# Side-chain replacements in a nanobody against cadherin-23

The target was a cadherin domain of human cadherin-23: DQPSYQEAVFEDVPVGTIILTVTATDADSGNFALIEYSLGDGESKFAINPTTGDIYVLSSLDREKKDHYILTALAKDNPGDVASNRRENSVQVVIQVLDVNDCRPQF

The starting nanobody, numbered sequentially along its chain, was: QVQLVESGGGLVQAGDSLRVSCAGSGFGDNLDSRGWFRQAPGKEREFVASISRGGRITYADSVRGRFTISRDNAESMMYLQMNSLKPEDTAVYYCAAKILLARVGRFEIFRTYWGQGTQVTVSS

Here is the predicted structure of the unmutated complex.
């Protein structure tokens, strides 16, 4: 089974905010600059920096429209590896979108 | 229960210097790095500077040579010395901490925690 991690963000999170960072540590060469990150379907709401692995908000969230996202982050070993094939590994990141108004009950 | 509290913001004139500070707590043993971001009205939050647990420092090109990030070796405090300030540096400055949450397969998963921000205003 694919490894997964669950996280939450408030719907009012600013565009550009880094919500999580994923990094792969299985580079036998020991050179992290050889890993390229990509994100499967971010639904125009999330993107990933291909060098750093930072997952950030690409556009405003609206919990009433969609209250969760299932993202797949991929790490590709650099094609310069003489042993040949790039090795793809992935991790699933489930993002729950929280309503900002439910955070402060008034009494 | 990571807490980050910025201080030291204010109103200054172009060419002045200002130092902002960040008091942090609740990191445990999982702190990967700390840094500064800033956000001007109507703009996206942008990276300013970071310092890793091992002391490696990175700056955005727009501040390199003018800003200096540092930390108190006794822990808990991080600073941003801002010299030769320009009106373009006007923003809310946010302290950030990158904390390891989990190792999942070959991946490490981090969360960035944010402070409430401190306003820096540079008048011309």
């Amino acid at each position: 089974d694919q490894p997964s991690y669950q996280e939450a963000v408030f719907e009012d999170v600013p565009v550009g905010t880094i919500i999580l960072t994923v990094t792969a540590t299985d580079a036998d060469s020991g050179n992290f600059a050889l890993i390229e990150y990509s994100l499967g379907d971010g639904e125009s709401k999330f993107a990933i920096n291909p060098t750093t692995g930072d997952i950030y908000v690409l556009s405003s969230l609206d919990r009433e429209k969609k209250d969760h996202y299932i993202l797949t982050a991929l790490a590709k070993d650099n094609p310069g590896d003489v042993a040949s094939n790039r090795r793809e590994n992935s991790v699933q990141v489930v993002i729950q979108v929280l309503d900002v108004n439910d955070c402060r009950p008034q009494f | 229960q990571v807490q980050l509290v910025e201080s030291g913001g204010g109103l200054v004139q172009a060419g002045d210097s200002l130092r902002v500070s960040c008091a942090g707590s609740g990191f445990g043993d999982n702190l990967d790095s700390r840094g500064w971001f800033r956000q001007a009205p109507g703009k996206e939050r942008e990276f300013v500077a970071s310092i890793s647990r091992g002391g490696r420092i990175t700056y955005a090109d727009s501040v390199r040579g003018r800003f200096t990030i540092s930390r108190d070796n006794a822990e808990s405090m991080m600073y941003l010395q801002m010299n030769s300030l320009k009106p373009e540096d006007t923003a809310v400055y946010y302290c950030a901490a990158k904390i390891l949450l989990a190792r999942v397969g070959r991946f490490e998963i981090f969360r960035t925690y944010w402070g409430q921000g401190t306003q820096v205003t540079v008048s011309s």

Every effect on binding described here, like every structure, was predicted by computation rather than measured.

1. The starting nanobody served as the first template, meaning the best design so far. R106S replaced an arginine in its CDR3 loop that touched target Ala24, formed a salt bridge with Asp77 and hydrogen-bonded through its backbone to Thr25. Predicted affinity was essentially unchanged, and the template was kept. Serine retained only the Thr25 bonds, suggesting that the salt bridge added little.

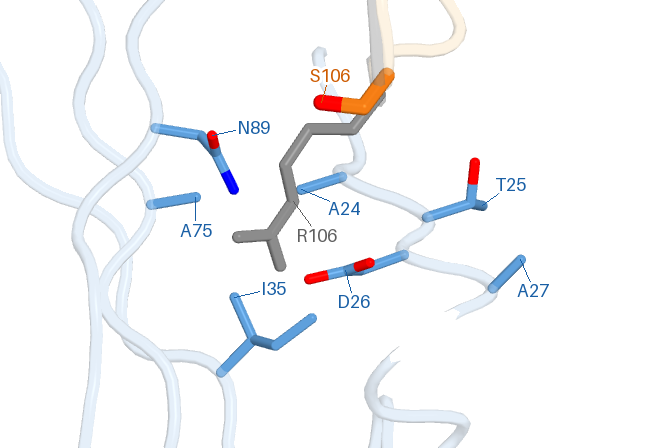
R106S near target Ala24 and Thr25, with the old side chain gray, the new one orange and target residues blue. In every panel, a dashed line is a polar contact in that particular model; a bond that most other predictions lack is treated as absent in the text.

2. Binder Phe110, which rested on target Thr21 and Thr23 and shared a backbone hydrogen bond with Thr21, was changed in F110M. The calculation had no real preference, so phenylalanine stayed. The backbone bond survived, while the packing disappeared, as did that of binder Lys98 on Thr21. These side-chain contacts appeared dispensable.

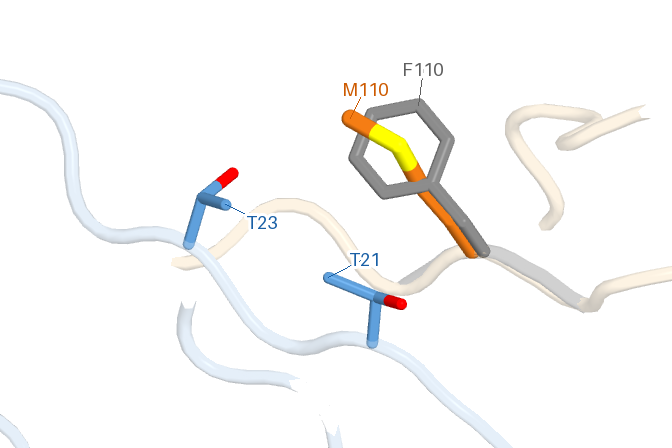
F110M beside target Thr21 and Thr23.

3. F107G removed a ring that lay against target Ala24, Ala75, Asn89, Ser90 and Val91. The variant was strongly disfavored by the calculation and was discarded. It could not be placed reliably on the target. The ring probably anchored the loop by burying this patch, which flexible glycine, lacking a side chain, could not do.

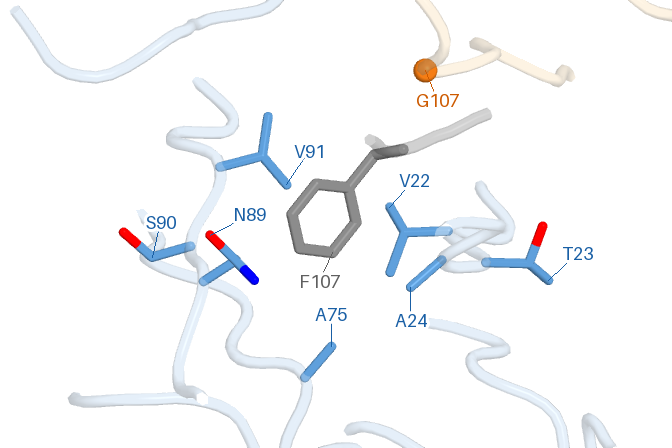
F107G laid onto the template's pose, with target Ala24, Ala75, Asn89 and Val91.

4. G105E put an acidic side chain where the binder's glycine only grazed target Pro3. Predicted affinity held level, and the replacement was not adopted. Glutamate found no lasting partner, perhaps because it faced solvent. Binder Lys98 and Phe110 stopped packing against target Thr21, without evident cost.

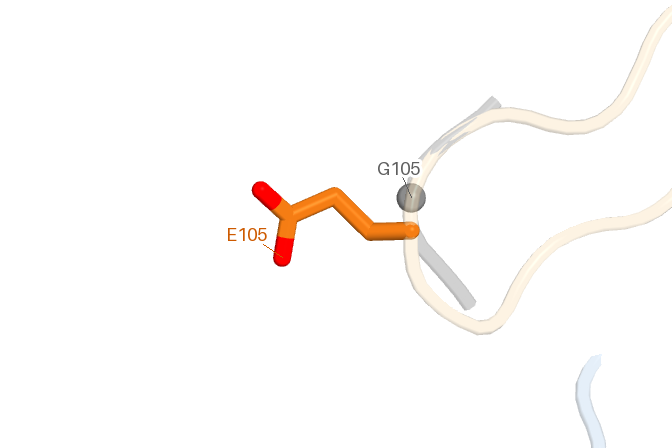
G105E, with no target residue near enough to be drawn.

5. In I109Q, glutamine replaced an isoleucine nestled among target Tyr5, Leu20 and Val22. Predicted affinity was far lower, and the template stood. No dependable binding geometry emerged. A likely reason was the cost of stripping water from an amide to place it among largely nonpolar side chains.

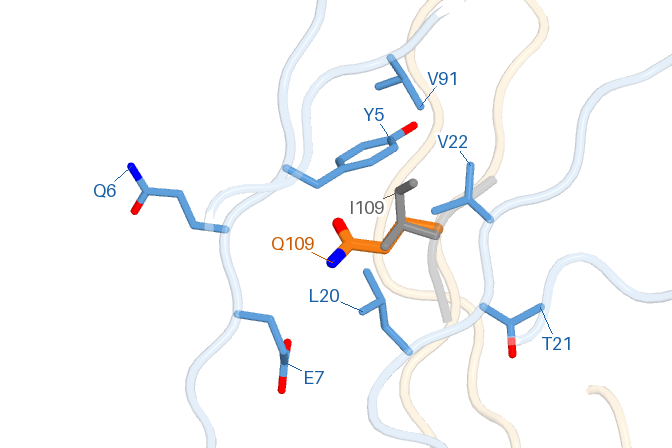
I109Q with target Tyr5, Leu20 and Val22.

6. A102S added a hydroxyl to a binder alanine that touched target Tyr5. The calculation rated the variant about equal to the template, which was retained. Serine made the same contact, so either small residue seemed to fit.

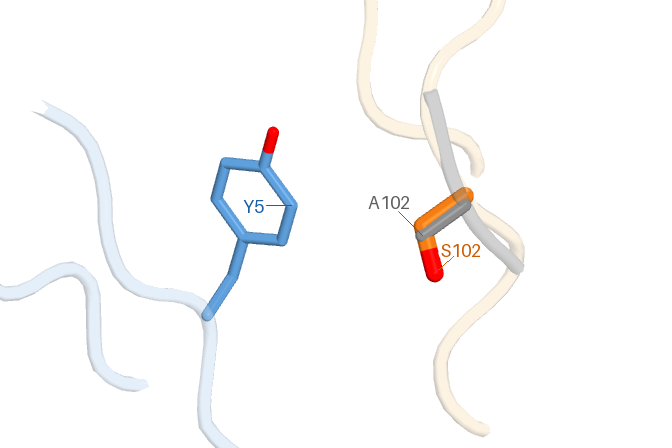
A102S next to target Tyr5.

7. Binder Val104 contacted target Pro3, Ser4 and Val91, and V104T exchanged one of its methyl groups for a hydroxyl. The calculation favored this variant, which became the template. Threonine lay against target Pro3 and Tyr5. Farther along, binder Arg111 gained a hydrogen bond to the backbone of target Ala8 and a contact with Leu20, which binder Ile109 no longer touched. Binder Thr112 also paired its backbone with target Ile19. The benefit may therefore have come from a resettling of the loop.

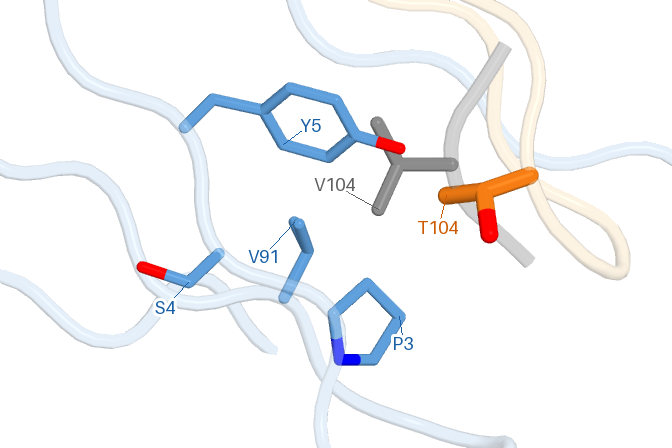
V104T among target Pro3, Ser4, Tyr5 and Val91.

8. L101V shortened a leucine that, in the new template, leaned on target Glu7. Predicted affinity was higher, and the replacement was carried forward with V104T. Valine sat against target Tyr5 instead, and an aromatic ring plausibly suited its compact hydrocarbon side chain better than a charged neighbor had suited leucine.

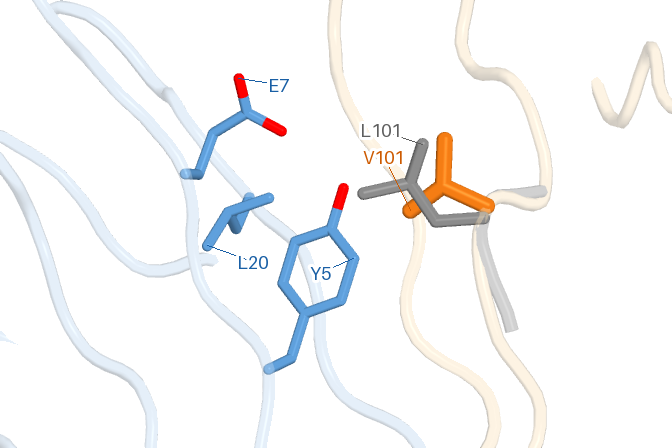
L101V with target Tyr5, Glu7 and Leu20.

9. I109G deleted the side chain of binder Ile109, whose partner at this stage was target Tyr5. The result was much lower predicted affinity, so isoleucine was kept. Glycine's backbone hydrogen-bonded to Tyr5, but the nanobody shifted: its Val101, Arg111 and Thr112 lost their contacts with target Tyr5, Leu20 and Ile19, respectively. The bulk of isoleucine apparently helped seat the surrounding loop.

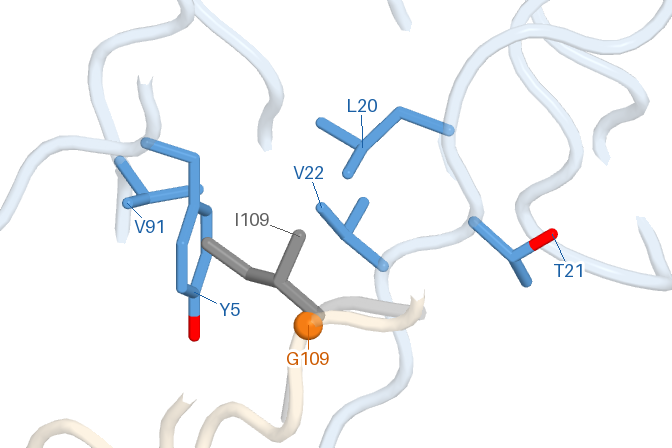
I109G near target Tyr5, Leu20 and Val22.

10. Binder Thr112 touched target Ile18 and shared a backbone hydrogen bond with Ile19; T112W introduced a much larger side chain there. This replacement was favored by the calculation and joined the template. Tryptophan preserved the backbone bond, spread across target Ile18, Ile19 and Leu20, and hydrogen-bonded to Thr21. Its indole offers both a broad nonpolar face and an NH donor, which probably suited this hydrophobic stretch ending in threonine.

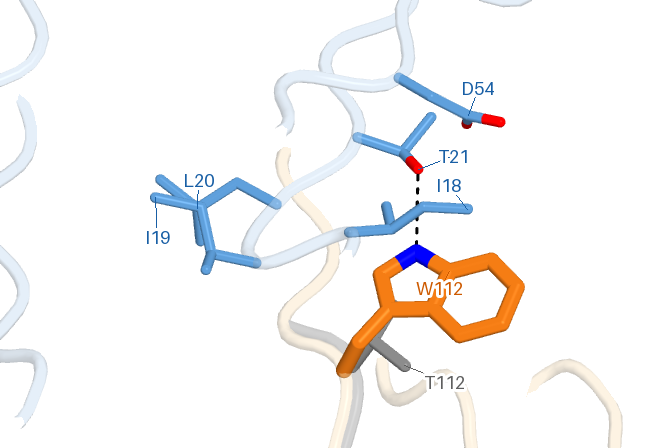
T112W alongside target Ile18, Ile19, Leu20 and Thr21.

11. E108T replaced a glutamate whose backbone was hydrogen-bonded to that of target Thr23. Predicted affinity scarcely moved, and the template was unchanged. Threonine kept that bond and added another backbone-mediated bond to Thr23, which brought no discernible advantage.

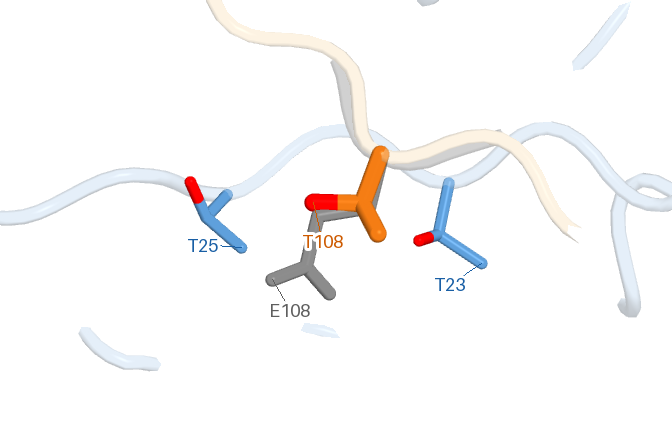
E108T beside target Thr23 and Thr25.

12. I109N placed a short amide where binder Ile109 now contacted target Tyr5 and Val22. The calculation heavily disfavored it, and it was dropped. Asparagine reached only Tyr5, while binder Thr104 parted from target Pro3 and binder Arg111 from target Leu20. As with glutamine, a polar group seemed poorly matched to this surface.

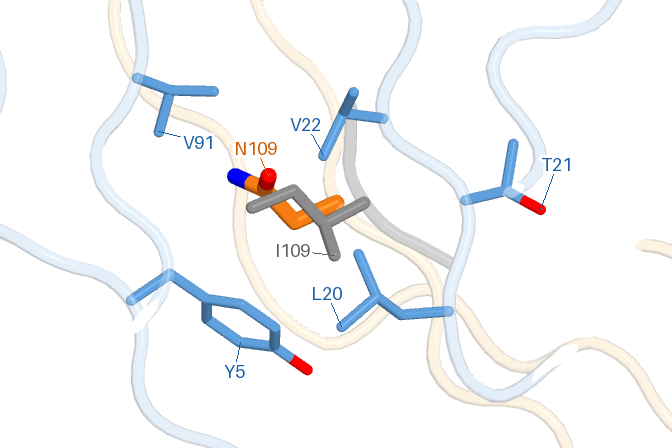
I109N with target Tyr5, Leu20 and Val22.

13. I109A trimmed the same isoleucine, lying on target Tyr5 and Val22, to a methyl side chain. Predicted affinity was lower, and the variant was set aside. Alanine held Tyr5 but not Val22. Binder Val101 and Arg111 lost their packing on target Tyr5 and Leu20, although framework Trp114 of the binder reached target Ile18. The penalty was milder than for glycine or the amides, perhaps because alanine retained some nonpolar bulk without burying a polar group.

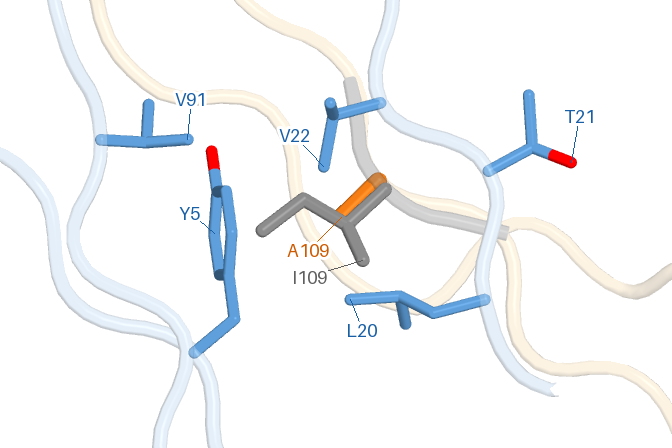
I109A near target Tyr5, Val22 and Val91.

14. E108Q neutralized binder Glu108, whose link to the target was its backbone bond with Thr23. The calculation was indifferent, and glutamate remained. Glutamine maintained the bond and also touched target Thr25. Together with E108T, this suggested that the negative charge was unnecessary.

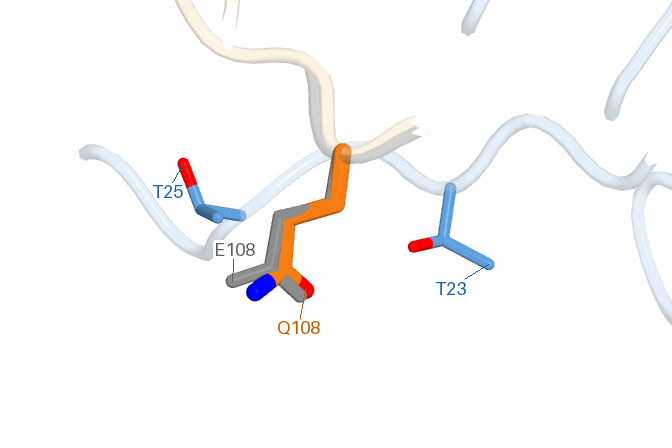
E108Q with target Thr23 and Thr25.

15. In this template, binder Arg106 hydrogen-bonded to target Thr25 and Asn89 and paired its charge with Asp77. R106Y left predicted affinity about where it was and was not taken up. Tyrosine kept the main-chain bonds to Thr25 and rested against Asn89, giving up arginine's side-chain bonds. Such polar contacts may yield little when water competes for them.

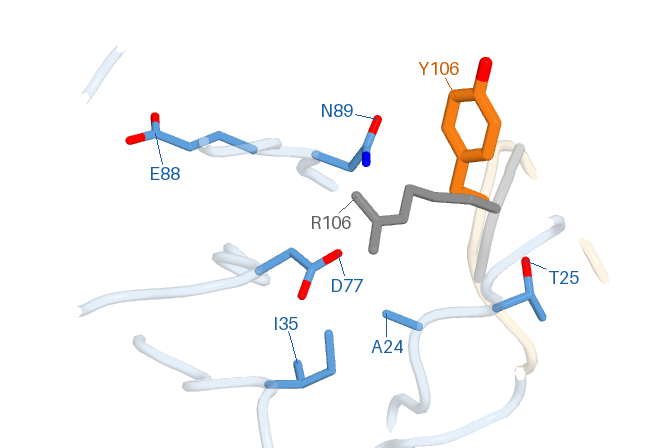
R106Y among target Thr25, Asp77 and Asn89.

16. F110S put a small polar residue in place of binder Phe110, which lay on target Thr21 and bonded to its backbone. The variant was neither favored nor disfavored by the calculation, so the template stood. Serine kept only the backbone bond, and binder Ile109 slipped off target Val22. As with methionine, the main chain seemed to matter more than the ring.

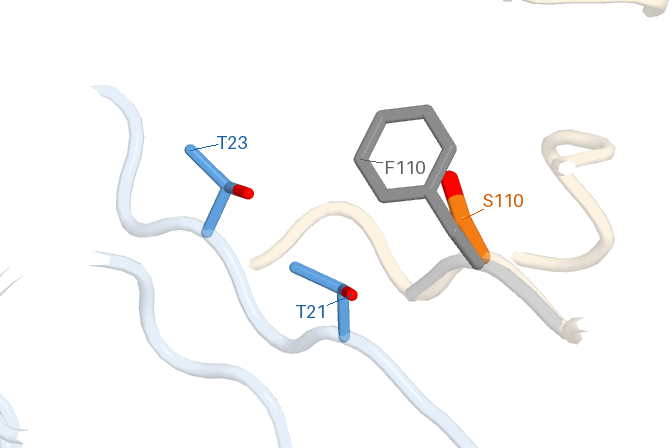
F110S next to target Thr21 and Thr23.

17. Binder Arg111 lay along target Glu7 and Leu20, forming a salt bridge with the former. With R111K, predicted affinity was similar, and arginine was retained. Lysine reproduced these contacts, presumably because it too carries a positive charge on a long aliphatic stem. Binder Arg106 lost its hydrogen bond to target Asn89.

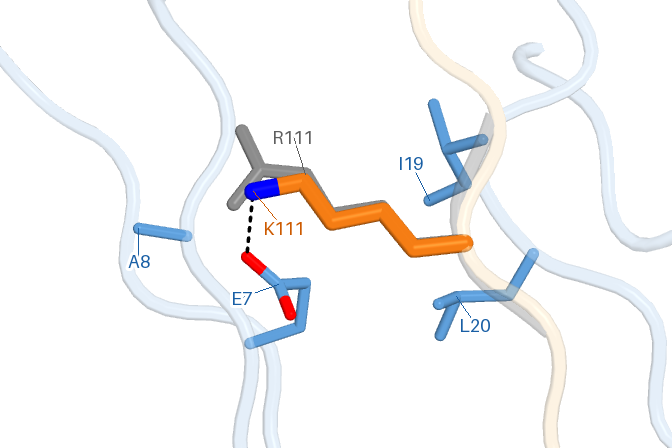
R111K beside target Glu7 and Leu20.

18. R106M substituted a nonpolar chain for the arginine that engaged target Thr25, Asp77 and Asn89. The calculation found little difference, leaving the template in place. Methionine behaved like tyrosine, keeping the main-chain bonds to Thr25 and touching Asn89, again implying that charge was optional here.

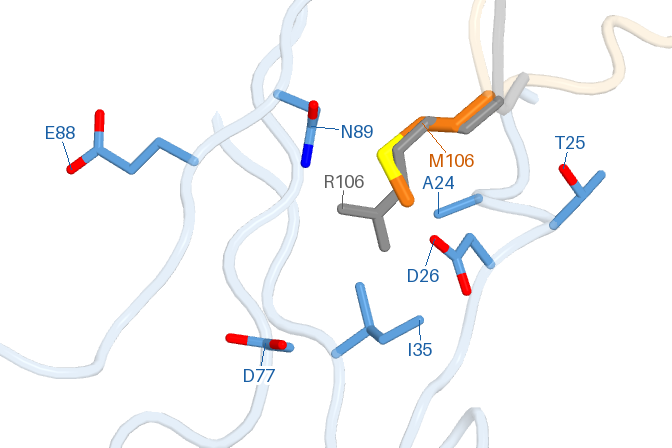
R106M near target Thr25, Asp77 and Asn89.

19. R106T exchanged that same arginine, with its bonds to target Thr25, Asp77 and Asn89, for a short branched residue. Predicted affinity was comparable, and the replacement was not kept. Only the main-chain bonds to Thr25 persisted at this position, while binder Ile109 picked up target Val91. Every residue tried at binder position 106 preserved those bonds, which probably explained its tolerance.

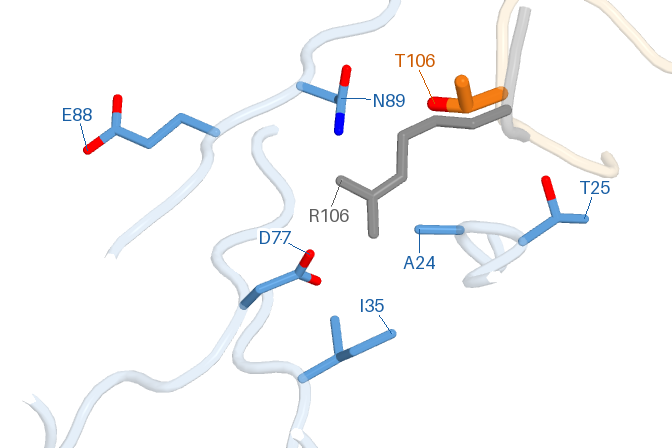
R106T with target Thr25, Asp77 and Asn89.

The best design, L101V+V104T+T112W, had far higher predicted affinity than the starting nanobody and a confidently modelled interface. Its sequence was: QVQLVESGGGLVQAGDSLRVSCAGSGFGDNLDSRGWFRQAPGKEREFVASISRGGRITYADSVRGRFTISRDNAESMMYLQMNSLKPEDTAVYYCAAKILVARTGRFEIFRWYWGQGTQVTVSS

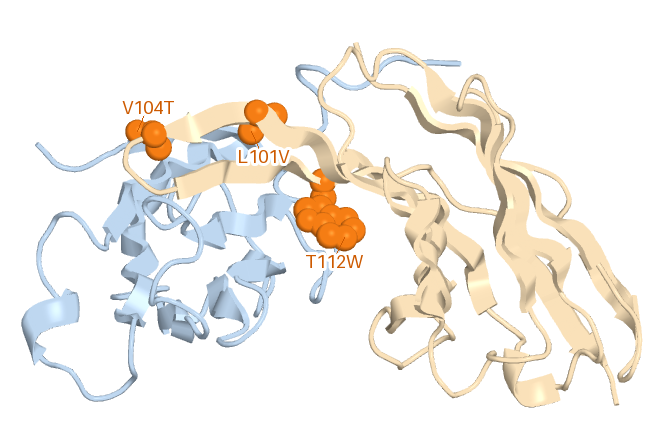
The whole final complex, with the target pale blue, the binder pale orange and the side chains of L101V+V104T+T112W as orange spheres.

Against this target, the predictions favored a CDR3 that ran alongside target Ile19 to Thr25, pairing backbones through binder positions 106, 108, 110 and 112. The first three accepted every side chain tried, whereas position 112 did better with tryptophan spanning target Ile18 to Leu20. The apparent anchors were binder Phe107, an aromatic ring on the patch around target Ala24, Ala75 and Val91, and binder Ile109, a branched hydrocarbon on target Tyr5 and Val22.

Near target Pro3 and Tyr5, the calculation preferred the compact, branched Val101 and Thr104 in the binder, and accepted alanine or serine at 102. Either arginine or lysine at binder position 111 served opposite target Glu7. The changes to avoid, according to the predictions, were removing the ring at binder position 107 and making position 109 small or polar.